Reading the interface between a minibinder and a DivIVA domain protein

The target is a DivIVA domain-containing protein from Actinomyces, and its sequence here may represent just one domain. The site combines loops bearing exposed hydrophobic and polar side chains with a helical surface rich in acidic residues. The binder is a helical protein of 90 residues. All structures and binding outcomes below are computed, not measured.

Target sequence: MTNDDRTPIAPVPELPPVTREPPAVALTASSTRAQSFAVVRFRQGYRVQDVDRLMNEAATTLAAWEAAGAGAATTAGAVTAAGSAVPAGVSLQSRQVSDVLFPTTMFRPGYDQEEVDEFLDEVARTLRTWENWA

Starting binder: SPEERVRRLLEEAKAALRAAVRAGASESELAEIAQTVLDNYYLLEEVRAAGVLTREAQKEARRKAKAVSEQLGSSEEFIRYVLRRFGLDD

Structure prediction before any mutation:
Amino acid sequence: MTNDDRTPIAPVPELPPVTREPPAVALTASSTRAQSFAVVRFRQGYRVQDVDRLMNEAATTLAAWEAAGAGAATTAGAVTAAGSAVPAGVSLQSRQVSDVLFPTTMFRPGYDQEEVDEFLDEVARTLRTWENWA
Amino acid sequence: SPEERVRRLLEEAKAALRAAVRAGASESELAEIAQTVLDNYYLLEEVRAAGVLTREAQKEARRKAKAVSEQLGSSEEFIRYVLRRFGLDD
Repeated sequence: MTNDDRTPIAPVPELPPVTREPPAVALTASSTRAQSFAVVRFRQGYRVQDVDRLMNEAATTLAAWEAAGAGAATTAGAVTAAGSAVPAGVSLQSRQVSDVLFPTTMFRPGYDQEEVDEFLDEVARTLRTWENWA
Repeated sequence: SPEERVRRLLEEAKAALRAAVRAGASESELAEIAQTVLDNYYLLEEVRAAGVLTREAQKEARRKAKAVSEQLGSSEEFIRYVLRRFGLDD
């Protein structure tokens, strides 16, 4: 008596989706909203309205990156984010921050240029880190 | 042109310093205006070399100007230096 005893091929298990940990960054949307600058009157400064507008856009963009990072760290979010380039709501790029020029003021209230520039360098670095992660 | 724009900023700052001296402005105020004069002087150099106005040129100009004010040690020496350098001490 002969039986053809074939061992069944074990099913290949499905691989879980790859999660992506968000990068460590120095700035958050919250810390960017909380940032303040010294006001100058007799020194050349940056026009307050234009700096404030950029800070708002930076905070909004960082919030969008943070939401994308939180989603990609979970199994469900990682599946959704697969193949995505730039999250919805990202409106400001690191290059745009690096290249921004503000109108200057003298003898009117303006923001201290060194303080603004130092913070924008950090914003640009934070945005670049996110952009490289995406 | 970016060079013409910076040249105008420099001339405005020089005029402001001269006016502030004549008005008897405080040493602190004069030092701030004098720093603005020197910032725009170095920015003009940066723009002439690069042909464009950039935020990096602004930062470099301020860095160079700050080095001068720090080297002189006191605001009185710095104010006098800028007044003499730009012919504003009459």

At the start, the binder's first two helices lie against the target loops holding Phe42 to Gln44, Met106 and Phe107, while its third helix faces target Gln113, Asp117 and Asp121. Each mutant is made from, and compared with, the working design, meaning the best so far. Mutations are always in the binder, and residues belong to the binder unless marked as the target's.

Is it true that Leu9Arg with Gln35His would leave binding unaffected? Prediction: No, binding would rise. In the first helix, Arg9 only grazes target Gln44 and Thr104, as leucine does. In the second, His35 takes over glutamine's packing against target Arg43. Arg55 loses a hydrogen bond to the backbone of target Val97. These contacts do not explain the gain, and neither mutation can be credited alone. Both enter the working design.

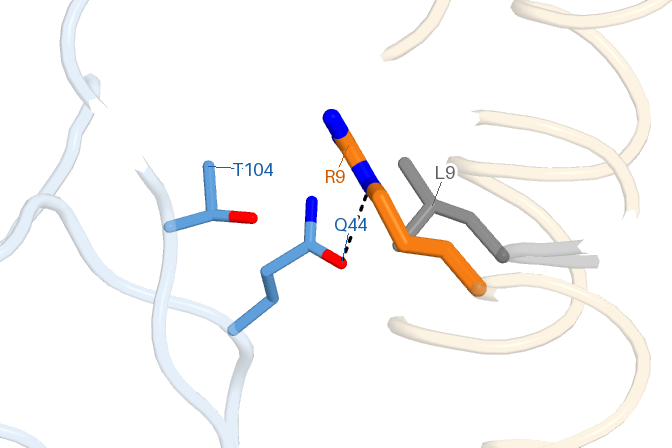
Leu9Arg beside target Gln44 and Thr104, with the old side chain in gray, the new one in orange and target residues in blue. These views use one predicted model apiece and draw its polar contacts as dashes; some don't hold up in repeat predictions, and the text doesn't count them.

With Ala16Asp and Glu29Gln, is binding tightened or loosened? Prediction: Greatly loosened, by the look of it. Position 16 in the first helix still rests on target Phe107, and position 29 in the second on target Phe42. Aspartate, however, puts a charge against a hydrophobic ring where alanine offers a methyl group. That is a plausible cost, though Gln29 may share the blame. Neither is kept.

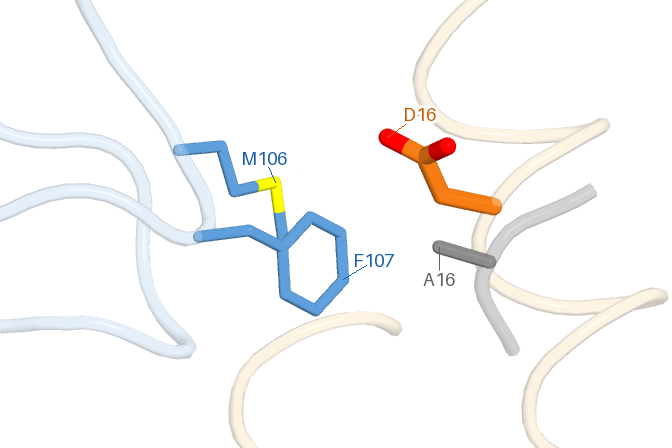
Ala16Asp with target Met106 and Phe107.

Does the Arg9His, Arg55Ser mutant gain or lose affinity? Prediction: It loses affinity. In the working design, Arg55 of the third helix forms salt bridges with target Asp117 and Asp121, packs against target Asp117 and Leu120, and hydrogen bonds to the backbones of target Ser98 and Asp117. Short, neutral serine keeps only the bond to target Ser98. His9 picks up packing on target Met106, as does Glu12, but this apparently cannot offset the lost charge pairing. Both arginines stay.

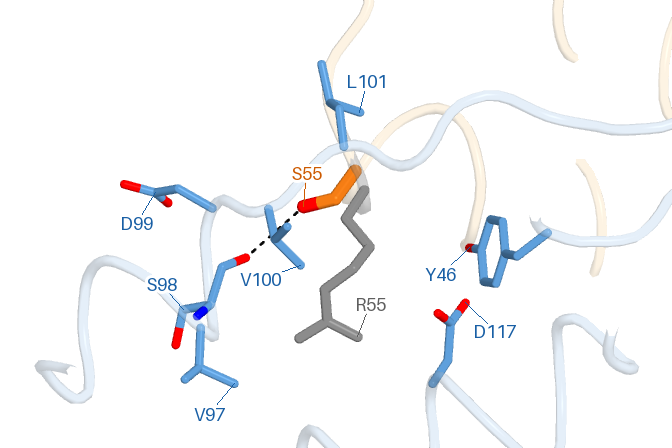
Arg55Ser with target Ser98, Asp117 and nearby residues.

Does combining Ala13Trp, Glu29His, Thr36Tyr and Arg55Lys enhance binding? Prediction: No, it reduces binding sharply. The mutant has no reliable placement on the target, so only the old contacts can guide us. Ala13 brushes target Met106, Glu29 leans on target Phe42, and Thr36 nestles against target Gln44 and Met106. Large rings at 13 and 36 may crowd these loops, while lysine keeps the charge of Arg55 with fewer hydrogen bond donors. All four are discarded.

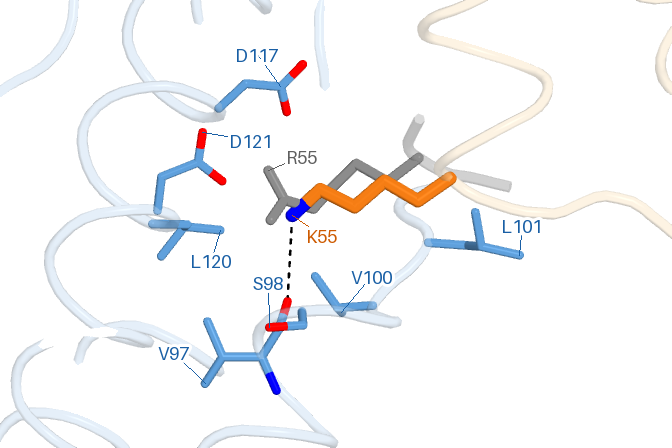
Arg55Lys with target Ser98, Asp117, Leu120, Asp121 and their neighbours.

Could you help me understand how Glu29Ile, Ile33Tyr, Leu53Phe and Arg55Met affect recognition of the target? Prediction: Recognition suffers badly, and the binding arrangement becomes uncertain. In the working design, Ile33 touches target Met106 and Phe107, and the loop residue Leu53 touches target Leu101. Aromatic replacements may fit these spots poorly. Isoleucine changes the partner of target Phe42, and methionine cannot form the salt bridges of Arg55. None is carried forward.

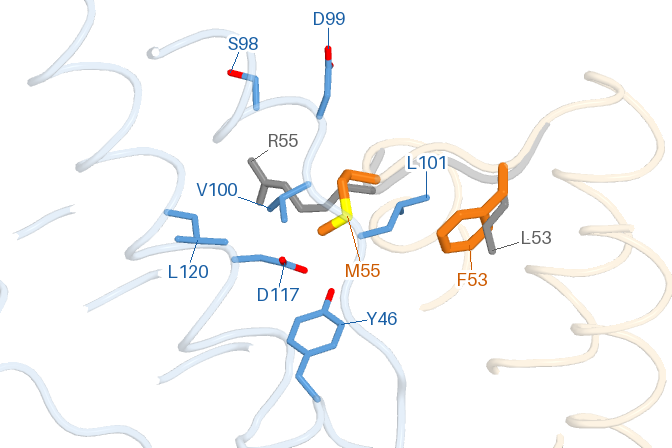
Arg55Met and Leu53Phe laid onto the earlier design's pose, near target Leu101, Asp117 and Leu120.

What is the binding outcome of Arg55Gln with Lys59Glu? Prediction: A large reduction, with no trustworthy model of the complex. Lys59 sits one helical turn from Arg55, lying against target Asp117 and pairing with target Asp121. The mutant removes both positive charges and aims a negative one at this acidic patch, so repulsion is a likely contributor. The working design stands.

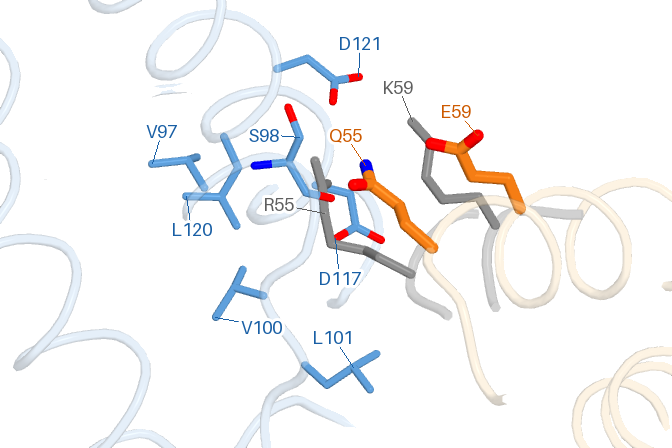
Arg55Gln and Lys59Glu laid onto the earlier design's pose, near target Asp117, Leu120 and Asp121.

Is it true that Glu29Leu, Leu53Gln, Arg55Ala and Arg62Ile would leave binding unaffected? Prediction: No, binding would drop steeply, and the binder's position is unresolved. Arg62, further along the third helix, normally hydrogen bonds to target Gln113 and forms a salt bridge with target Asp117. Losing both arginines probably leaves that aspartate poorly matched. The partner of target Leu101 also turns polar and that of target Phe42 nonpolar, with effects that cannot be separated. The set is dropped.

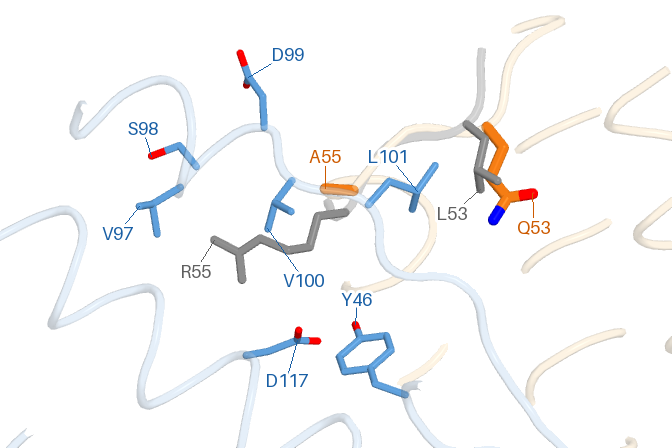
Arg55Ala and Leu53Gln with target Val100, Leu101, Asp117 and nearby residues.

With Ala31Val, Glu32Gln, Glu46Arg and Arg85Lys, is binding tightened or loosened? Prediction: Tightened, by the look of it. Only position 32, in the second helix, steadily touches the target. Gln32 keeps glutamate's packing on target Phe42 and Arg43 but not its hydrogen bond to the latter's backbone, and Ile33 slips off target Phe107. The contacts therefore offer no explanation. The binder does become more positive, which may suit an acidic target, but no single mutation is isolated. All four join the working design.

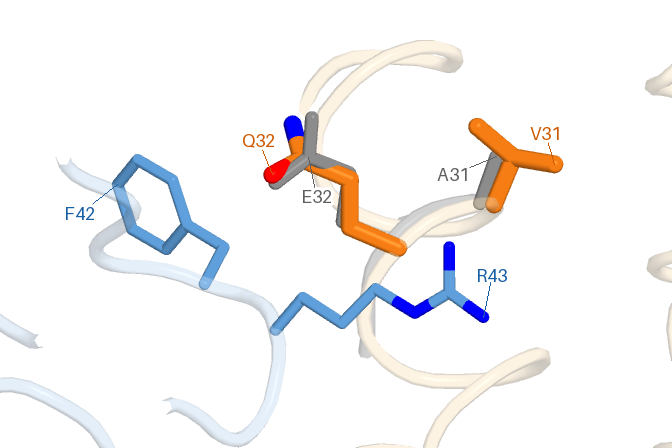
Glu32Gln and Ala31Val with target Phe42 and Arg43.

Does the Arg9Lys, Glu29Gln, Arg55Phe, Arg62Tyr mutant gain or lose affinity? Prediction: It loses a great deal of affinity. Yet new contacts appear. Phe55 packs against target Tyr46, Ser98, Val100 and Asp117, Tyr62 hydrogen bonds to target Glu114, and Lys9 to target Thr104, while Gln29 stays on target Phe42. The salt bridges from 55 and 62 are gone, which suggests that aromatic packing is a poor substitute for charge pairing here. Nothing is kept.

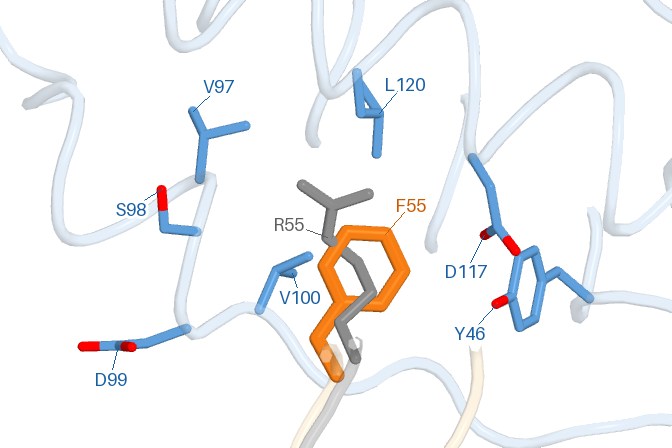
Arg55Phe with target Tyr46, Ser98, Val100, Asp117 and their neighbours.

Does Glu11Ala with Arg18Lys enhance binding? Prediction: No, binding is essentially unaltered. Both positions lie in the first helix and make no lasting target contact before or after mutation. The working design is unchanged.

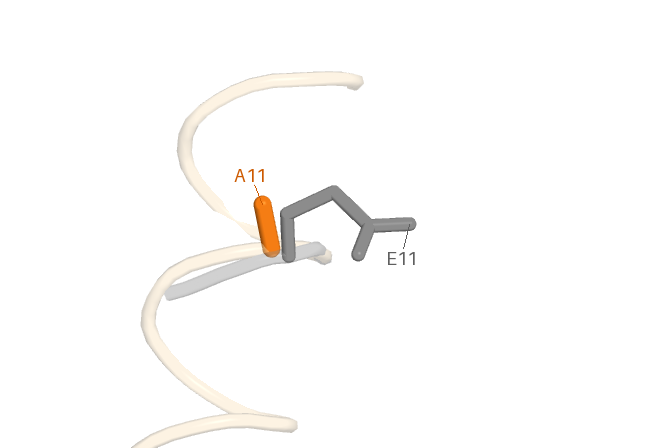
Glu11Ala, with no target residue close enough to draw.

How do Glu11Ala and Asp90Asn affect recognition of the target? Prediction: Recognition looks essentially the same. Neither position 11 nor the chain's end engages the target. Ile33 regains target Phe107, and Arg55 loses its bond to target Ser98. Removing two acids brings no evident benefit, so net charge alone seems a weak guide. Neither mutation is adopted.

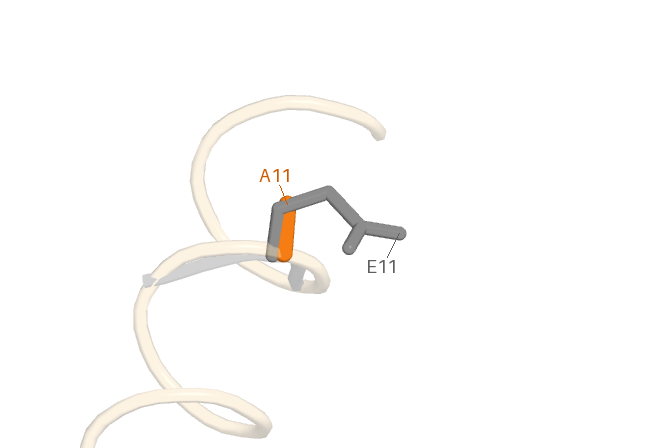
Glu11Ala in this mutant, again with no target residue near enough to show.

What is the binding outcome of Ala16Ser, Gln32Ser, Arg62His and Lys66Ile? Prediction: A large reduction, with no dependable bound structure. Serine makes the partner of target Phe107 more polar and shortens the side chain against target Phe42 and Arg43. Histidine, mostly uncharged, is unlikely to replace the Arg62 salt bridge, and isoleucine removes a positive charge that skims target Glu114. Any of these could contribute, and all are discarded.

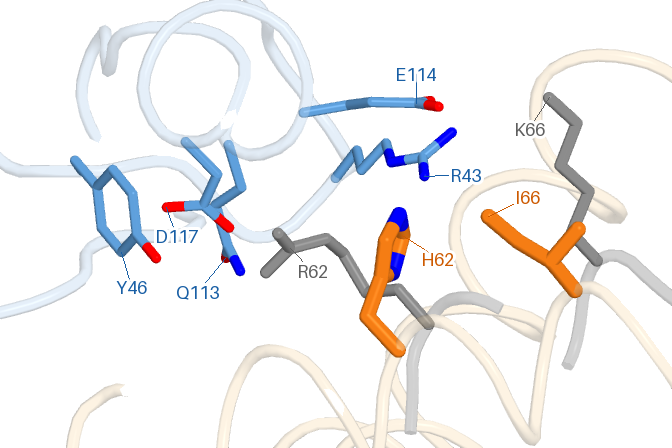
Arg62His and Lys66Ile with target Gln113, Glu114, Asp117 and nearby residues.

Is it true that His35Met with Thr36Ala would leave binding unaffected? Prediction: No, binding would fall heavily. Met35 gives up histidine's contact with target Arg43. Ala36 still touches target Gln44 but loses threonine's hydrogen bond to its backbone and the packing on target Met106. The salt bridge from Asp39 to target Arg43 also disappears, as do hydrogen bonds from Arg55 and Arg62. The pair may help seat the second helix on this loop, and His35 and Thr36 stay.

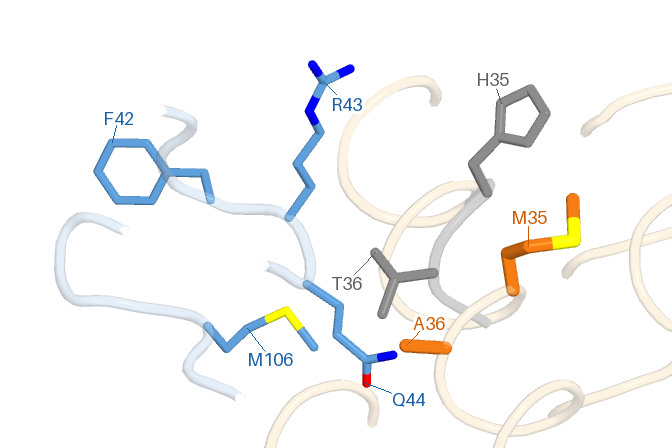
Thr36Ala and His35Met with target Phe42, Arg43, Gln44 and Met106.

With Arg18Lys and Val21Ala, is binding tightened or loosened? Prediction: Seemingly neither. These first-helix positions remain clear of the target, and a new contact between Ala13 and target Met106 brings no apparent gain. The working design stands.

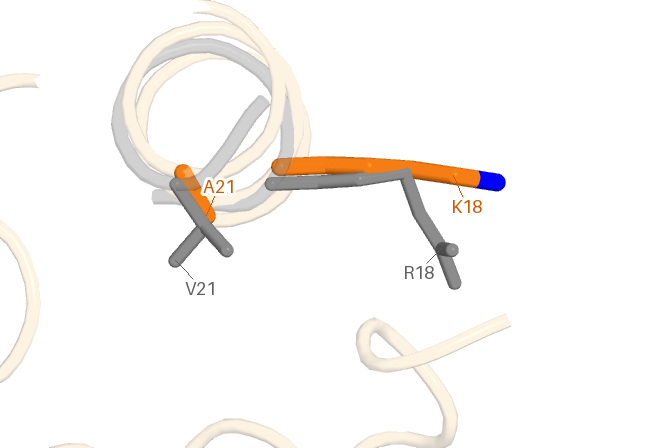
Arg18Lys and Val21Ala, with no target residue within drawing range.

Does the Arg9Ile, Gln32Val mutant gain or lose affinity? Prediction: It loses affinity, by a wide margin. Ile9 no longer reaches the target. Val32 still packs against target Phe42 and Arg43, but Glu29 and His35 lose their contacts with them, and Thr36 loses its backbone hydrogen bond. Short, branched valine may shift how the helix sits, although the change at 9 could also matter. Both are dropped.

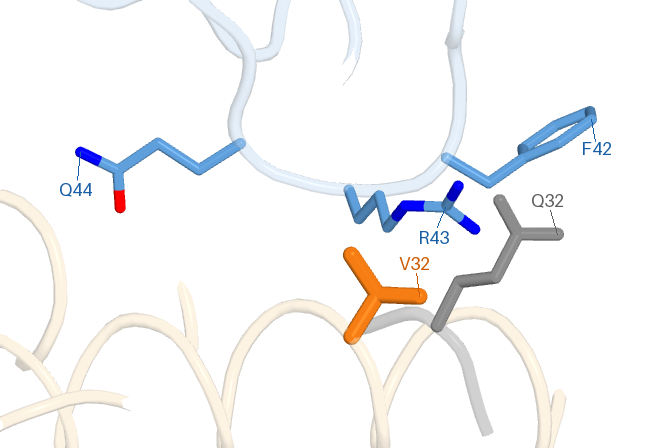
Gln32Val with target Phe42, Arg43 and Gln44.

Does Ala13Glu with Leu53Met enhance binding? Prediction: No, binding is about the same. Glu13 reaches further onto target Met106, while Ile33 and Thr36 come away from it. Met53 preserves leucine's hydrophobic contact with target Leu101. Arg9 gains a hydrogen bond to target Thr104 as Arg62 loses one to target Gln113. Gains and losses appear to balance, and neither mutation is retained.

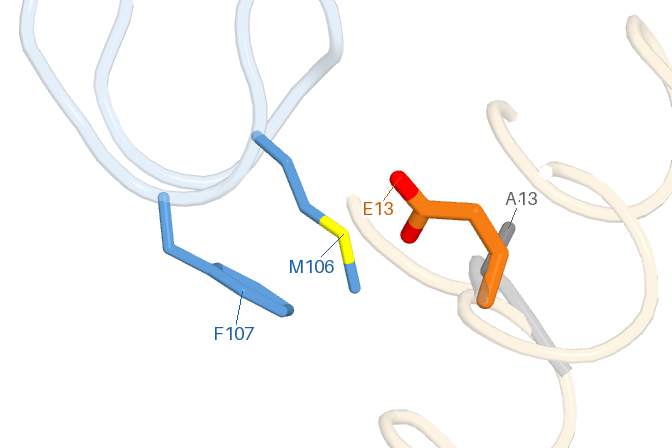
Ala13Glu with target Met106 and Phe107.

How do Ala13Ile and Thr36Glu affect recognition of the target? Prediction: Recognition suffers greatly. Ile13 packs against target Met106. Glu36 keeps threonine's contacts, including the backbone hydrogen bond to target Gln44, and adds packing on target Arg43. However, Glu29, Ile33 and His35 lose their hold on target Phe42, Met106 and Arg43, respectively. The longer, charged side chain may displace its neighbours, so the hydrogen bond alone seems insufficient. Neither mutation is kept.

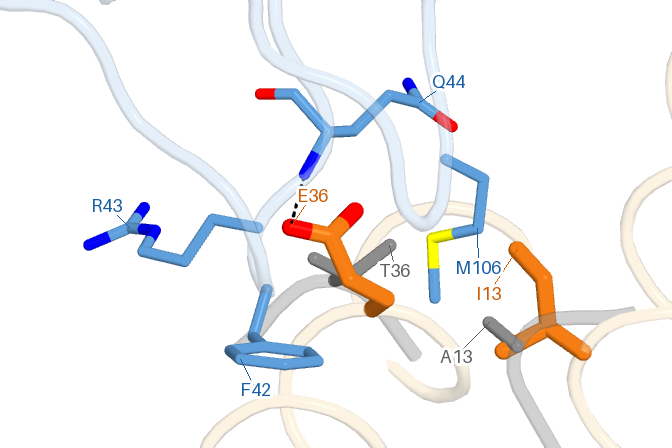
Thr36Glu and Ala13Ile with target Phe42, Arg43, Gln44 and Met106.

The best design overall carries Leu9Arg, Ala31Val, Glu32Gln, Gln35His, Glu46Arg and Arg85Lys. It is predicted to bind far better than the starting binder, with a confidently modelled interface.

Final binder: SPEERVRRRLEEAKAALRAAVRAGASESELVQIAHTVLDNYYLLERVRAAGVLTREAQKEARRKAKAVSEQLGSSEEFIRYVLRKFGLDD

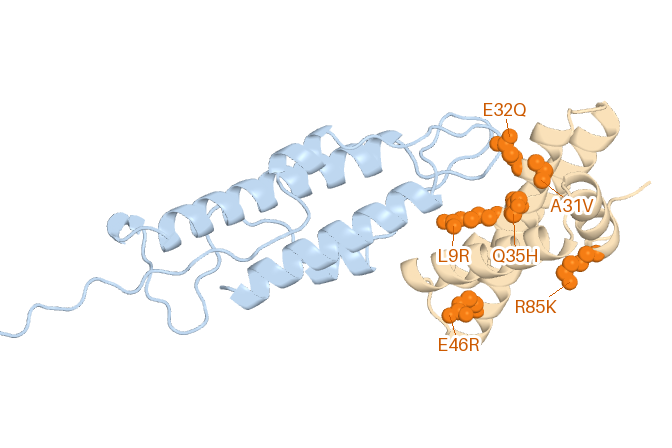
The whole final complex, with the target in pale blue, the binder in pale orange and side chains that differ from the start as orange spheres.

The predictions favor long, positive side chains facing target Asp117 and Asp121, supplied by Arg55, Lys59 and Arg62. Every mutant that replaces Arg55 or Arg62 fares worse, although always with other mutations present. Along the target loop from Phe42 to Gln44, they favor keeping Glu29, Gln32, His35 and the compact, hydrogen-bonding Thr36, alongside Asp39 for the salt bridge to target Arg43 and Asn40 for a hydrogen bond to target Gln44.

On the hydrophobic patches, the predictions favor modest nonpolar side chains: Ala16 at target Phe107, Ile33 at target Phe42 and Met106, and leucine or methionine at 53 against target Leu101. Arg9 is worth keeping despite its light contact, whereas 11, 18, 21 and 90 tolerate the changes tried. The choices to avoid appear to be neutral or acidic replacements for the third helix's positive residues, polar groups at 16, short side chains at 32, and bulky rings at 13, 33, 36 or 53.